# Mutating a minibinder against SirA

The target is SirA, the sporulation inhibitor of replication protein from Bacilli.

Target sequence: MYDYSIYWIKQEVANHYFHKSDILYRFFEEYRYNKNRIDLRRQFLYITKSIEKDIFISILKYNLKDDVHINQNDSIIELYNNRYFISLHIEQKQLKFRSRSLQDAEEILFPILRLIHPLFFVVGHTNQKYGWISPIRFPRNIERNQVLYSCR

Starting minibinder sequence: MSAVERFEEALSSIIGEENLNRALFKSWMLRKDIESAKSEEDREKAIEEFREFLKALVKMIREKMRERRQ

A model of the two together, with the target as the first chain:
């Protein structure tokens, strides 16, 4: 099981930094280990949009595939079928999830996030995977079958 | 409260919290571009971009301070 965070990135920030996903990843990791630093918190608040928990849960439930079961206890939500499982925790400024692979998230969660907005950025805390859930079209190097996307 | 925190609060009162937070992040990102530059050409380009950012920030501060005195 791997731990991930999903951040909803402001349009202004994404417009300037989409192609700098490696540096953006380093920012979220630095903030994660230094949450007492007010200057990093100010930057984090500038970068990210707030997630309305009740609205997100409503969208999630309405758009789940027919074979996906949901078990909710307050802010902890388990989503699963015969093949895939994720454990999701909703915070104001991030979605935290645990899964065996990003494929579980791609099958259950990411399609729903894309309906909300393309500017969700994923950070894998233990496996150092990171990227955007949606591609931006480029003249080259559009990678098929990838779960996460980075421009260039 | 540290001296750095007092400066940030003072700057926020001049240019606004949103402008402060944006400036802090731009500074952080630009410093990382300089640190991660793989060639001298890329490093010099990143340093020039950082200088232009600082000039724009100083200009904003001066304009906001002039408005407060009027």
């Amino acid at each position: 099981m791997y731990d991930y965070s999903i951040y909803w990135i402001k349009q202004e920030v994404a417009n300037h930094y989409f192609h700098k996903s490696d540096i953006l990843y380093r920012f979220f990791e630095e903030y994660r280990y230094n949450k007492n630093r007010i200057d990093l918190r100010r930057q984090f608040l500038y970068i990210t949009k707030s997630i309305e928990k009740d609205i997100f849960i409503s969208i999630l439930k309405y758009n789940l595939k027919d074979d996906v079961h949901i078990n909710q206890n307050d802010s902890i939500i388990e989503l699963y079928n015969n093949r895939y499982f994720i454990s999701l925790h909703i915070e104001q400024k991030q979605l935290k999830f645990r899964s065996r692979s990003l494929q579980d998230a791609e099958e259950i969660l990411f399609p729903i996030l894309r309906l909300i907005h393309p500017l969700f950025f994923v950070v894998g805390h233990t496996n150092q995977k990171y990227g955007w859930i949606s591609p931006i079209r480029f003249p080259r190097n559009i990678e098929r079958n990838q779960v996460l996307y980075s421009c260039r | 409260m540290s001296a750095v925190e007092r400066f940030e609060e003072a700057l926020s009162s001049i240019i606004g919290e949103e402008n402060l937070n944006r400036a802090l992040f731009k500074s952080w990102m630009l410093r990382k571009d300089i640190e991660s530059a793989k060639s001298e050409e890329d490093r010099e380009k990143a340093i020039e971009e950082f200088r232009e950012f600082l000039k724009a920030l100083v200009k904003m501060i001066r304009e906001k301070m002039r408005e407060r005195r009027q």

Nothing here is measured in a lab: every structure and every outcome is a computer prediction.

## Round 1: Phe25Tyr

Phe25, on the binder's second helix, nestles among the target's Tyr17, Phe27, Gln43, Tyr46 and Ile47. What does adding a hydroxyl through Phe25Tyr do?

It is predicted to impair binding relative to the parent, the best design so far. The tyrosine keeps most of these neighbors, trading SirA's Phe27 for Val13, but its hydroxyl probably sits poorly in such a hydrophobic site.

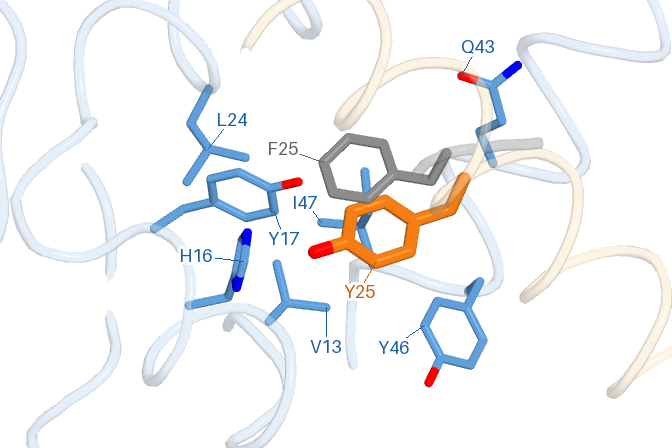
Phe25Tyr, with the old side chain in gray, the new one in orange, and target residues including Val13, Tyr17 and Tyr46 in blue. Throughout, dashed lines are the polar contacts of just the one model drawn; the discussion ignores those that don't recur across predictions.

## Round 2: Arg22Val

The binder's Arg22 forms a salt bridge with SirA's Glu12 and leans on its Tyr46. How does Arg22Val fare?

The mutant is a far poorer predicted binder, with no reliable placement on the target. Short, uncharged valine cannot keep the salt bridge and may not reach the tyrosine.

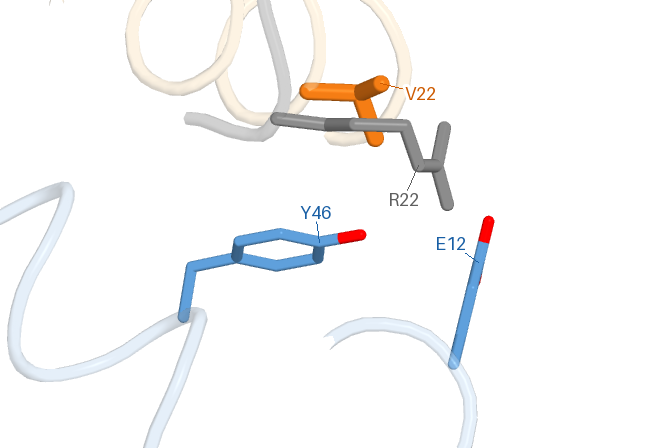
Arg22Val beside target residues Glu12 and Tyr46.

## Round 3: Lys26Trp

Lys26 of the binder only grazes the target's Tyr17. What happens when Lys26Trp puts a large aromatic group there?

The design is predicted to bind more weakly. Its docking is uncertain, so no contacts explain the result, though tryptophan may crowd the edge of the interface.

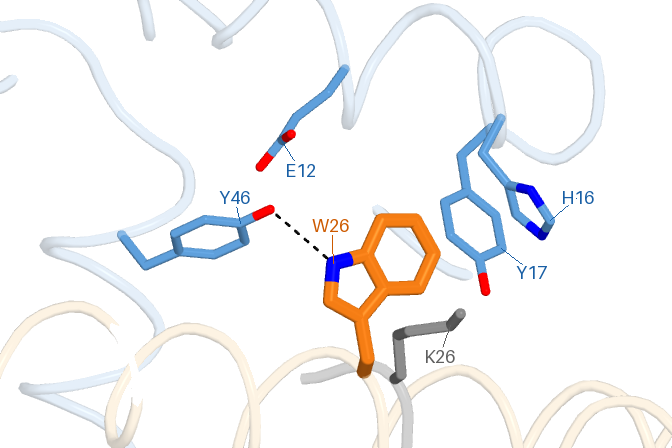
Lys26Trp with the target's Glu12, His16, Tyr17 and Tyr46.

## Round 4: Leu24Thr and Lys26Glu

The binder's Leu24 rests against SirA's Asp39, Arg42 and Gln43, while its Lys26 brushes SirA's Tyr17. What comes of pairing Leu24Thr with Lys26Glu?

The pair is predicted to impair binding severely, and no trustworthy complex emerges. Threonine offers less packing surface and suits helices less well, while glutamate reverses a charge; either could be responsible.

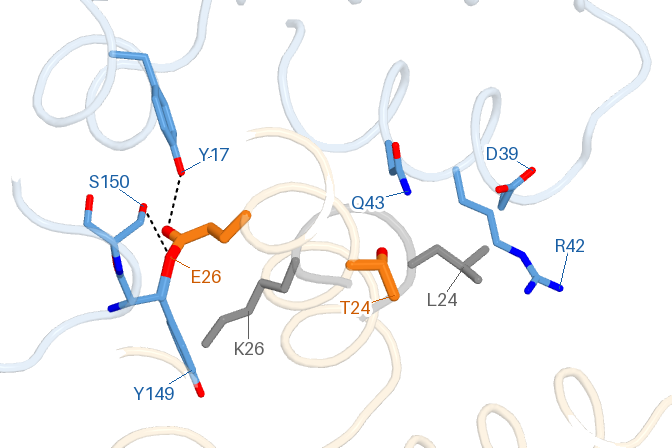
Leu24Thr and Lys26Glu with target residues including Tyr17, Asp39, Arg42 and Gln43.

## Round 5: Asn21Tyr and Phe25Leu

Binder residue Asn21 lies against the target's Arg42, and a turn along the helix Phe25 fills the hydrophobic site. How does the design respond to Asn21Tyr with Phe25Leu?

It becomes a much poorer predicted binder and cannot be placed with confidence. Tyrosine may be too bulky at position 21, and leucine may underfill the space at 25, but the two effects cannot be separated.

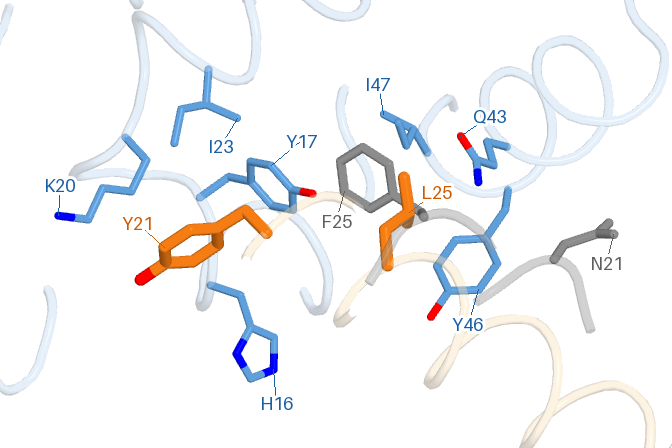
Asn21Tyr and Phe25Leu with target residues including Tyr17, Gln43, Tyr46 and Ile47.

## Round 6: Glu9Ala

Glu9, on the binder's first helix, makes only glancing contact with SirA's Arg42. Does Glu9Ala make a difference?

The mutant is predicted to bind more weakly, and its bound arrangement is unclear. So faint a contact explains little, although a polar group near the arginine may be useful.

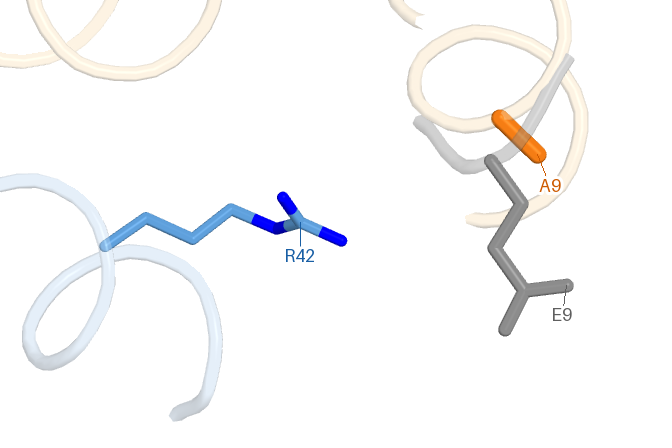
Glu9Ala near the target's Arg42.

## Round 7: Glu5Pro and Met29Phe

The binder's Glu5 just reaches SirA's Ile38, and its Met29 tucks against SirA's Tyr17, Lys20 and Ile23. What do Glu5Pro and Met29Phe do together?

They are predicted to impair binding greatly, leaving no dependable model of the complex. Proline could disturb the first helix, or the rigid phenyl ring could fit badly; this round alone cannot say which.

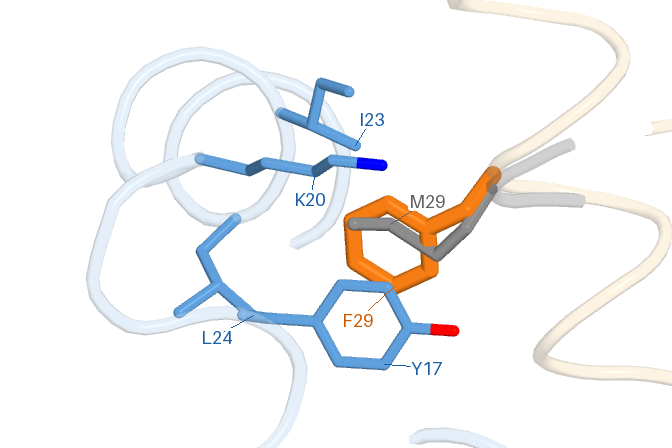
Met29Phe among target residues Tyr17, Lys20, Ile23 and Leu24.

## Round 8: Leu20Glu and Asp33Ala

Leu20 of the binder touches the target's Arg42, and Asp33 of the binder makes a salt bridge to the target's Lys20. What if Leu20Glu adds one acid while Asp33Ala removes another?

The result is a poorer predicted binder. Glu20 pairs with SirA's Arg42, while Ala33 merely skims SirA's Ile23. The binder's Ser36 and Glu49 find polar partners in the target's Arg26 and Lys20, respectively, but the binder's Leu24 loses contact with Arg42. The new interactions apparently fail to repay the lost packing and original salt bridge, though neither mutation can be singled out.

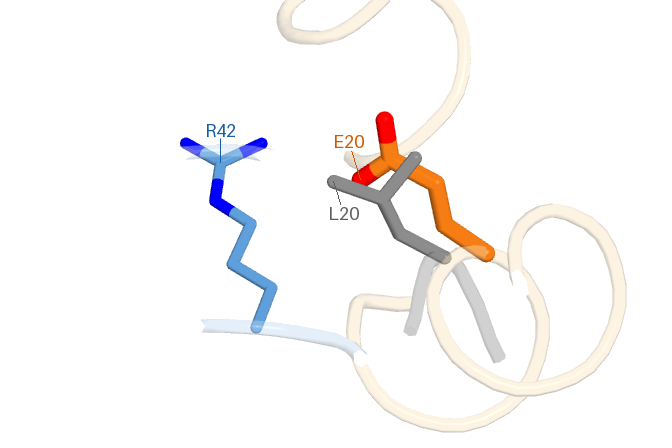
Leu20Glu next to the target's Arg42.

## Round 9: Phe25Ile

The binder's Phe25 ring spans the site between SirA's Tyr17, Phe27, Gln43, Tyr46 and Ile47. How does the branched side chain of Phe25Ile compare?

This version is predicted to bind more weakly. Ile25 retains only the target's Tyr46, and the binder shifts: its Leu20 and Asn21 leave SirA's Arg42 as its Glu5 gains a salt bridge there. Hydrophobicity alone seems insufficient without the ring's size and shape.

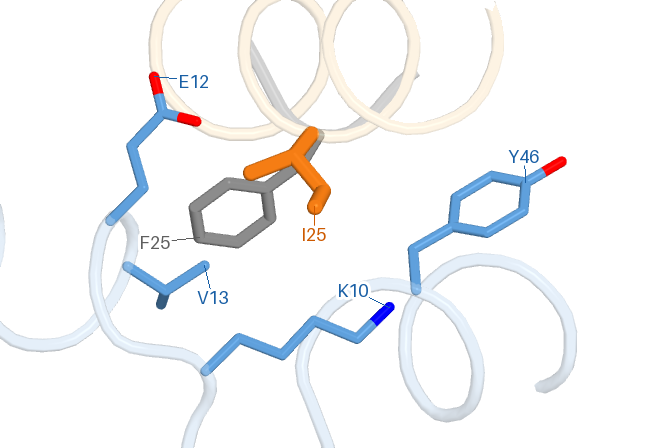
Phe25Ile, with the old binder laid onto the new pose, near the target's Lys10, Glu12, Val13 and Tyr46.

## Round 10: Met29Phe

The binder's Met29 meets Tyr17, Lys20 and Ile23 on SirA. What does Met29Phe do by itself?

It gives a far poorer predicted binder with no convincing docked position, so this mutation could account for round 7 without the proline. The site probably lacks room for a broad, rigid ring.

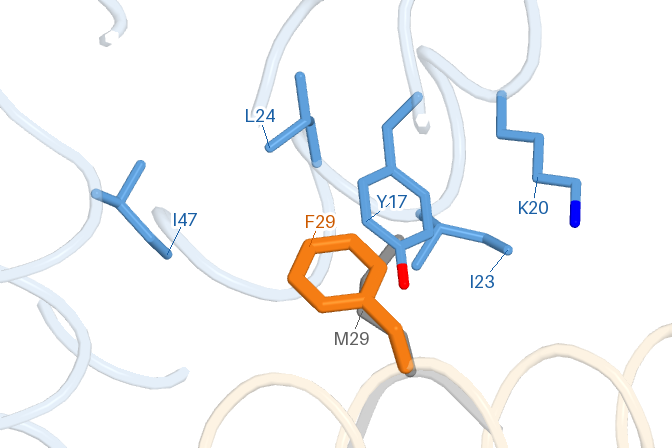
Met29Phe with the target's Tyr17, Lys20, Ile23, Leu24 and Ile47.

## Round 11: Lys26Pro

Lys26 sits within the binder's second helix, in light contact with SirA's Tyr17. What is the effect of Lys26Pro?

It is predicted to impair binding sharply, and the complex is left unresolved. Proline cannot donate a backbone hydrogen bond and likely distorts the helix that carries most of the interface. The starting design remains the parent.

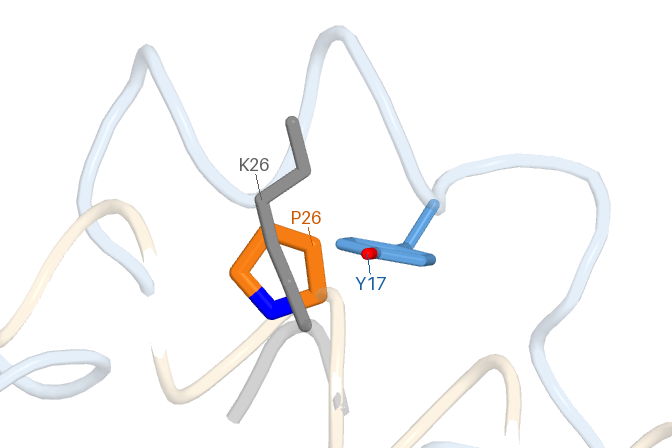
Lys26Pro beside the target's Tyr17.

## Round 12: Asn21Gly

The binder's Asn21 presses on the target's Arg42. What happens when Asn21Gly takes the side chain away?

The design is predicted to bind much more tightly and becomes the parent. Gly21 lightly touches SirA's Arg42, Gln43 and Tyr46. That arginine gains a salt bridge from the binder's Glu9 and packing from its Glu17, although the binder's Trp28 loses packing against SirA's Glu30. Glycine usually costs helix stability, so the likely benefit is room for the arginine to settle among other partners.

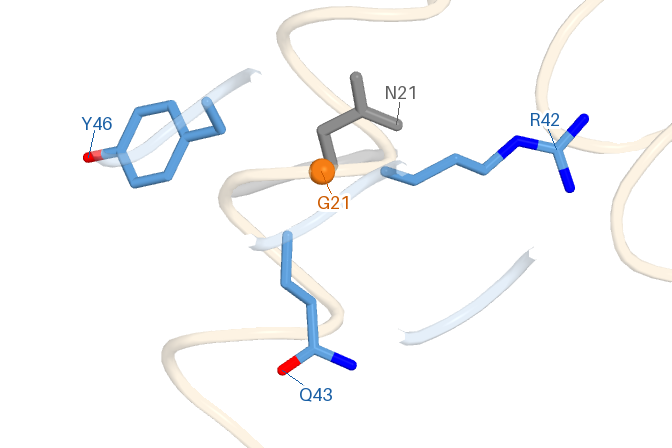
Asn21Gly facing target residues Arg42, Gln43 and Tyr46.

## Round 13: Glu8Leu

In the new parent, Glu8 on the first helix forms a salt bridge with SirA's Arg42 but lies near its negatively charged Asp39. How does Glu8Leu play out?

It is predicted to improve binding and is carried forward. Leu8 lies against the target's Ile38, Asp39 and Arg42, and the binder's Trp28 now contacts SirA's Glu30 through packing and a hydrogen bond. Relieving repulsion while adding nonpolar contact probably outweighs the lost salt bridge.

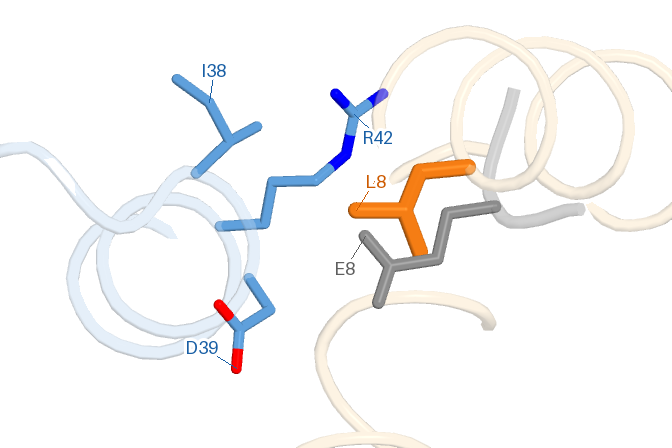
Glu8Leu with the target's Ile38, Asp39 and Arg42.

## Round 14: Trp28His

The binder's Trp28 covers SirA's Ile23, Arg26, Phe27 and Glu30, hydrogen bonding to the last. What does the smaller ring of Trp28His bring?

The mutant is a much poorer predicted binder. His28 hydrogen bonds to the target's Glu30 and Gln43 and still meets Phe27, but no longer covers Ile23 or Arg26. Tryptophan's broad surface appears to matter more than extra polar bonding.

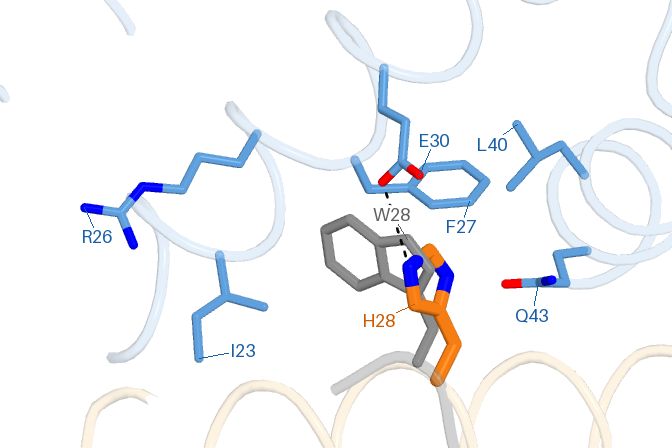
Trp28His among target residues Ile23, Arg26, Phe27, Glu30, Leu40 and Gln43.

## Round 15: Glu9Asn and Lys32Met

The binder's Glu9 pairs with SirA's Arg42. Its Lys32 touches SirA's Ile23 and pairs with Glu30, but lies close to the target's positive Arg26. What follows when Glu9Asn and Lys32Met remove both charges?

The design is a better predicted binder, and both mutations join the parent. Asn9 hydrogen bonds to Arg42, and Met32 keeps the Ile23 contact. The binder's Trp28 gains SirA's Leu40 while giving up Ile23 and its hydrogen bond to Glu30. Less repulsion near Arg26 may help, but neither mutation is tested alone.

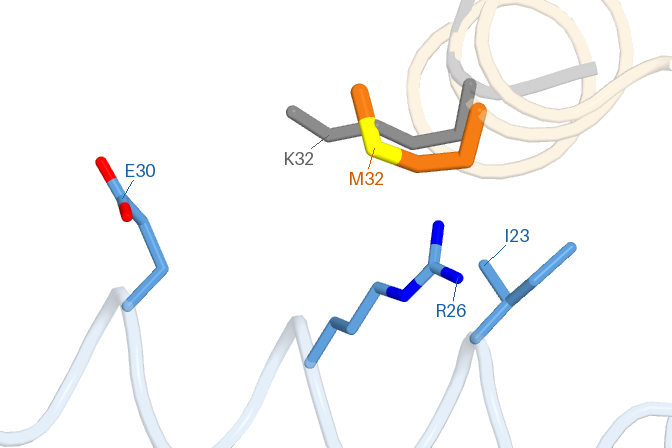
Lys32Met with the target's Ile23, Arg26 and Glu30.

## Round 16: Asn9Tyr

The binder's Asn9 now holds a hydrogen bond to the target's Arg42. Where does Asn9Tyr lead?

It is predicted to impair binding, so asparagine stays. Tyr9 makes only marginal contact with the arginine. Together with the earlier alanine result, this suggests that the position needs a well-placed polar group.

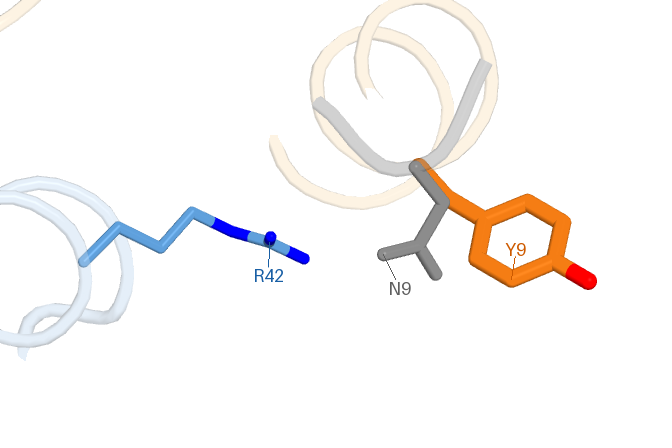
Asn9Tyr beside the target's Arg42.

## Round 17: Met29Ile

Met29 of the binder still sits against SirA's Tyr17, Lys20 and Ile23. How does Met29Ile affect the design?

Predicted binding is essentially unchanged, and the parent keeps methionine. Ile29 touches the same target residues, which suggests that this site accepts a similarly sized aliphatic side chain where phenylalanine fits poorly.

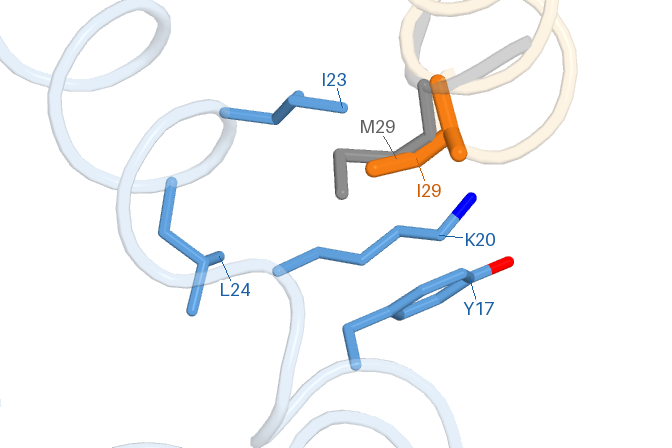
Met29Ile among the target's Tyr17, Lys20, Ile23 and Leu24.

## The final design

The best design carries Glu8Leu, Glu9Asn, Asn21Gly and Lys32Met, and is predicted to bind far more tightly than the starting one, with a confidently modelled interface.

Final sequence: MSAVERFLNALSSIIGEENLGRALFKSWMLRMDIESAKSEEDREKAIEEFREFLKALVKMIREKMRERRQ

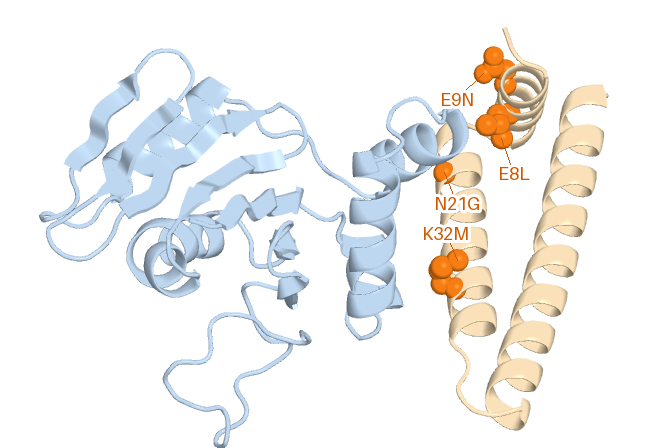
The whole final complex, with the target in pale blue, the binder in pale orange, and side chains that differ from the start as orange spheres.

## What does SirA want from a binder?

The predictions favor a hydrophobic core on the binder's second helix: phenylalanine at 25, tryptophan at 28, and methionine or isoleucine at 29. They also favor keeping Arg22 opposite SirA's Glu12. Around SirA's Arg42, they prefer a binder with glycine at 21, leucine at 8 and a polar partner at 9. The binder's Leu20, Leu24, Met32 and Asp33 belong to the favored pattern too, though the evidence for them comes only from paired mutations.

The predictions argue against adding a hydroxyl or losing the ring at 25, shrinking the side chains at 22 or 28, and placing bulky rings at 9, 26 or 29. Proline within the main binding helix is also disfavored, even where the original residue scarcely meets the target.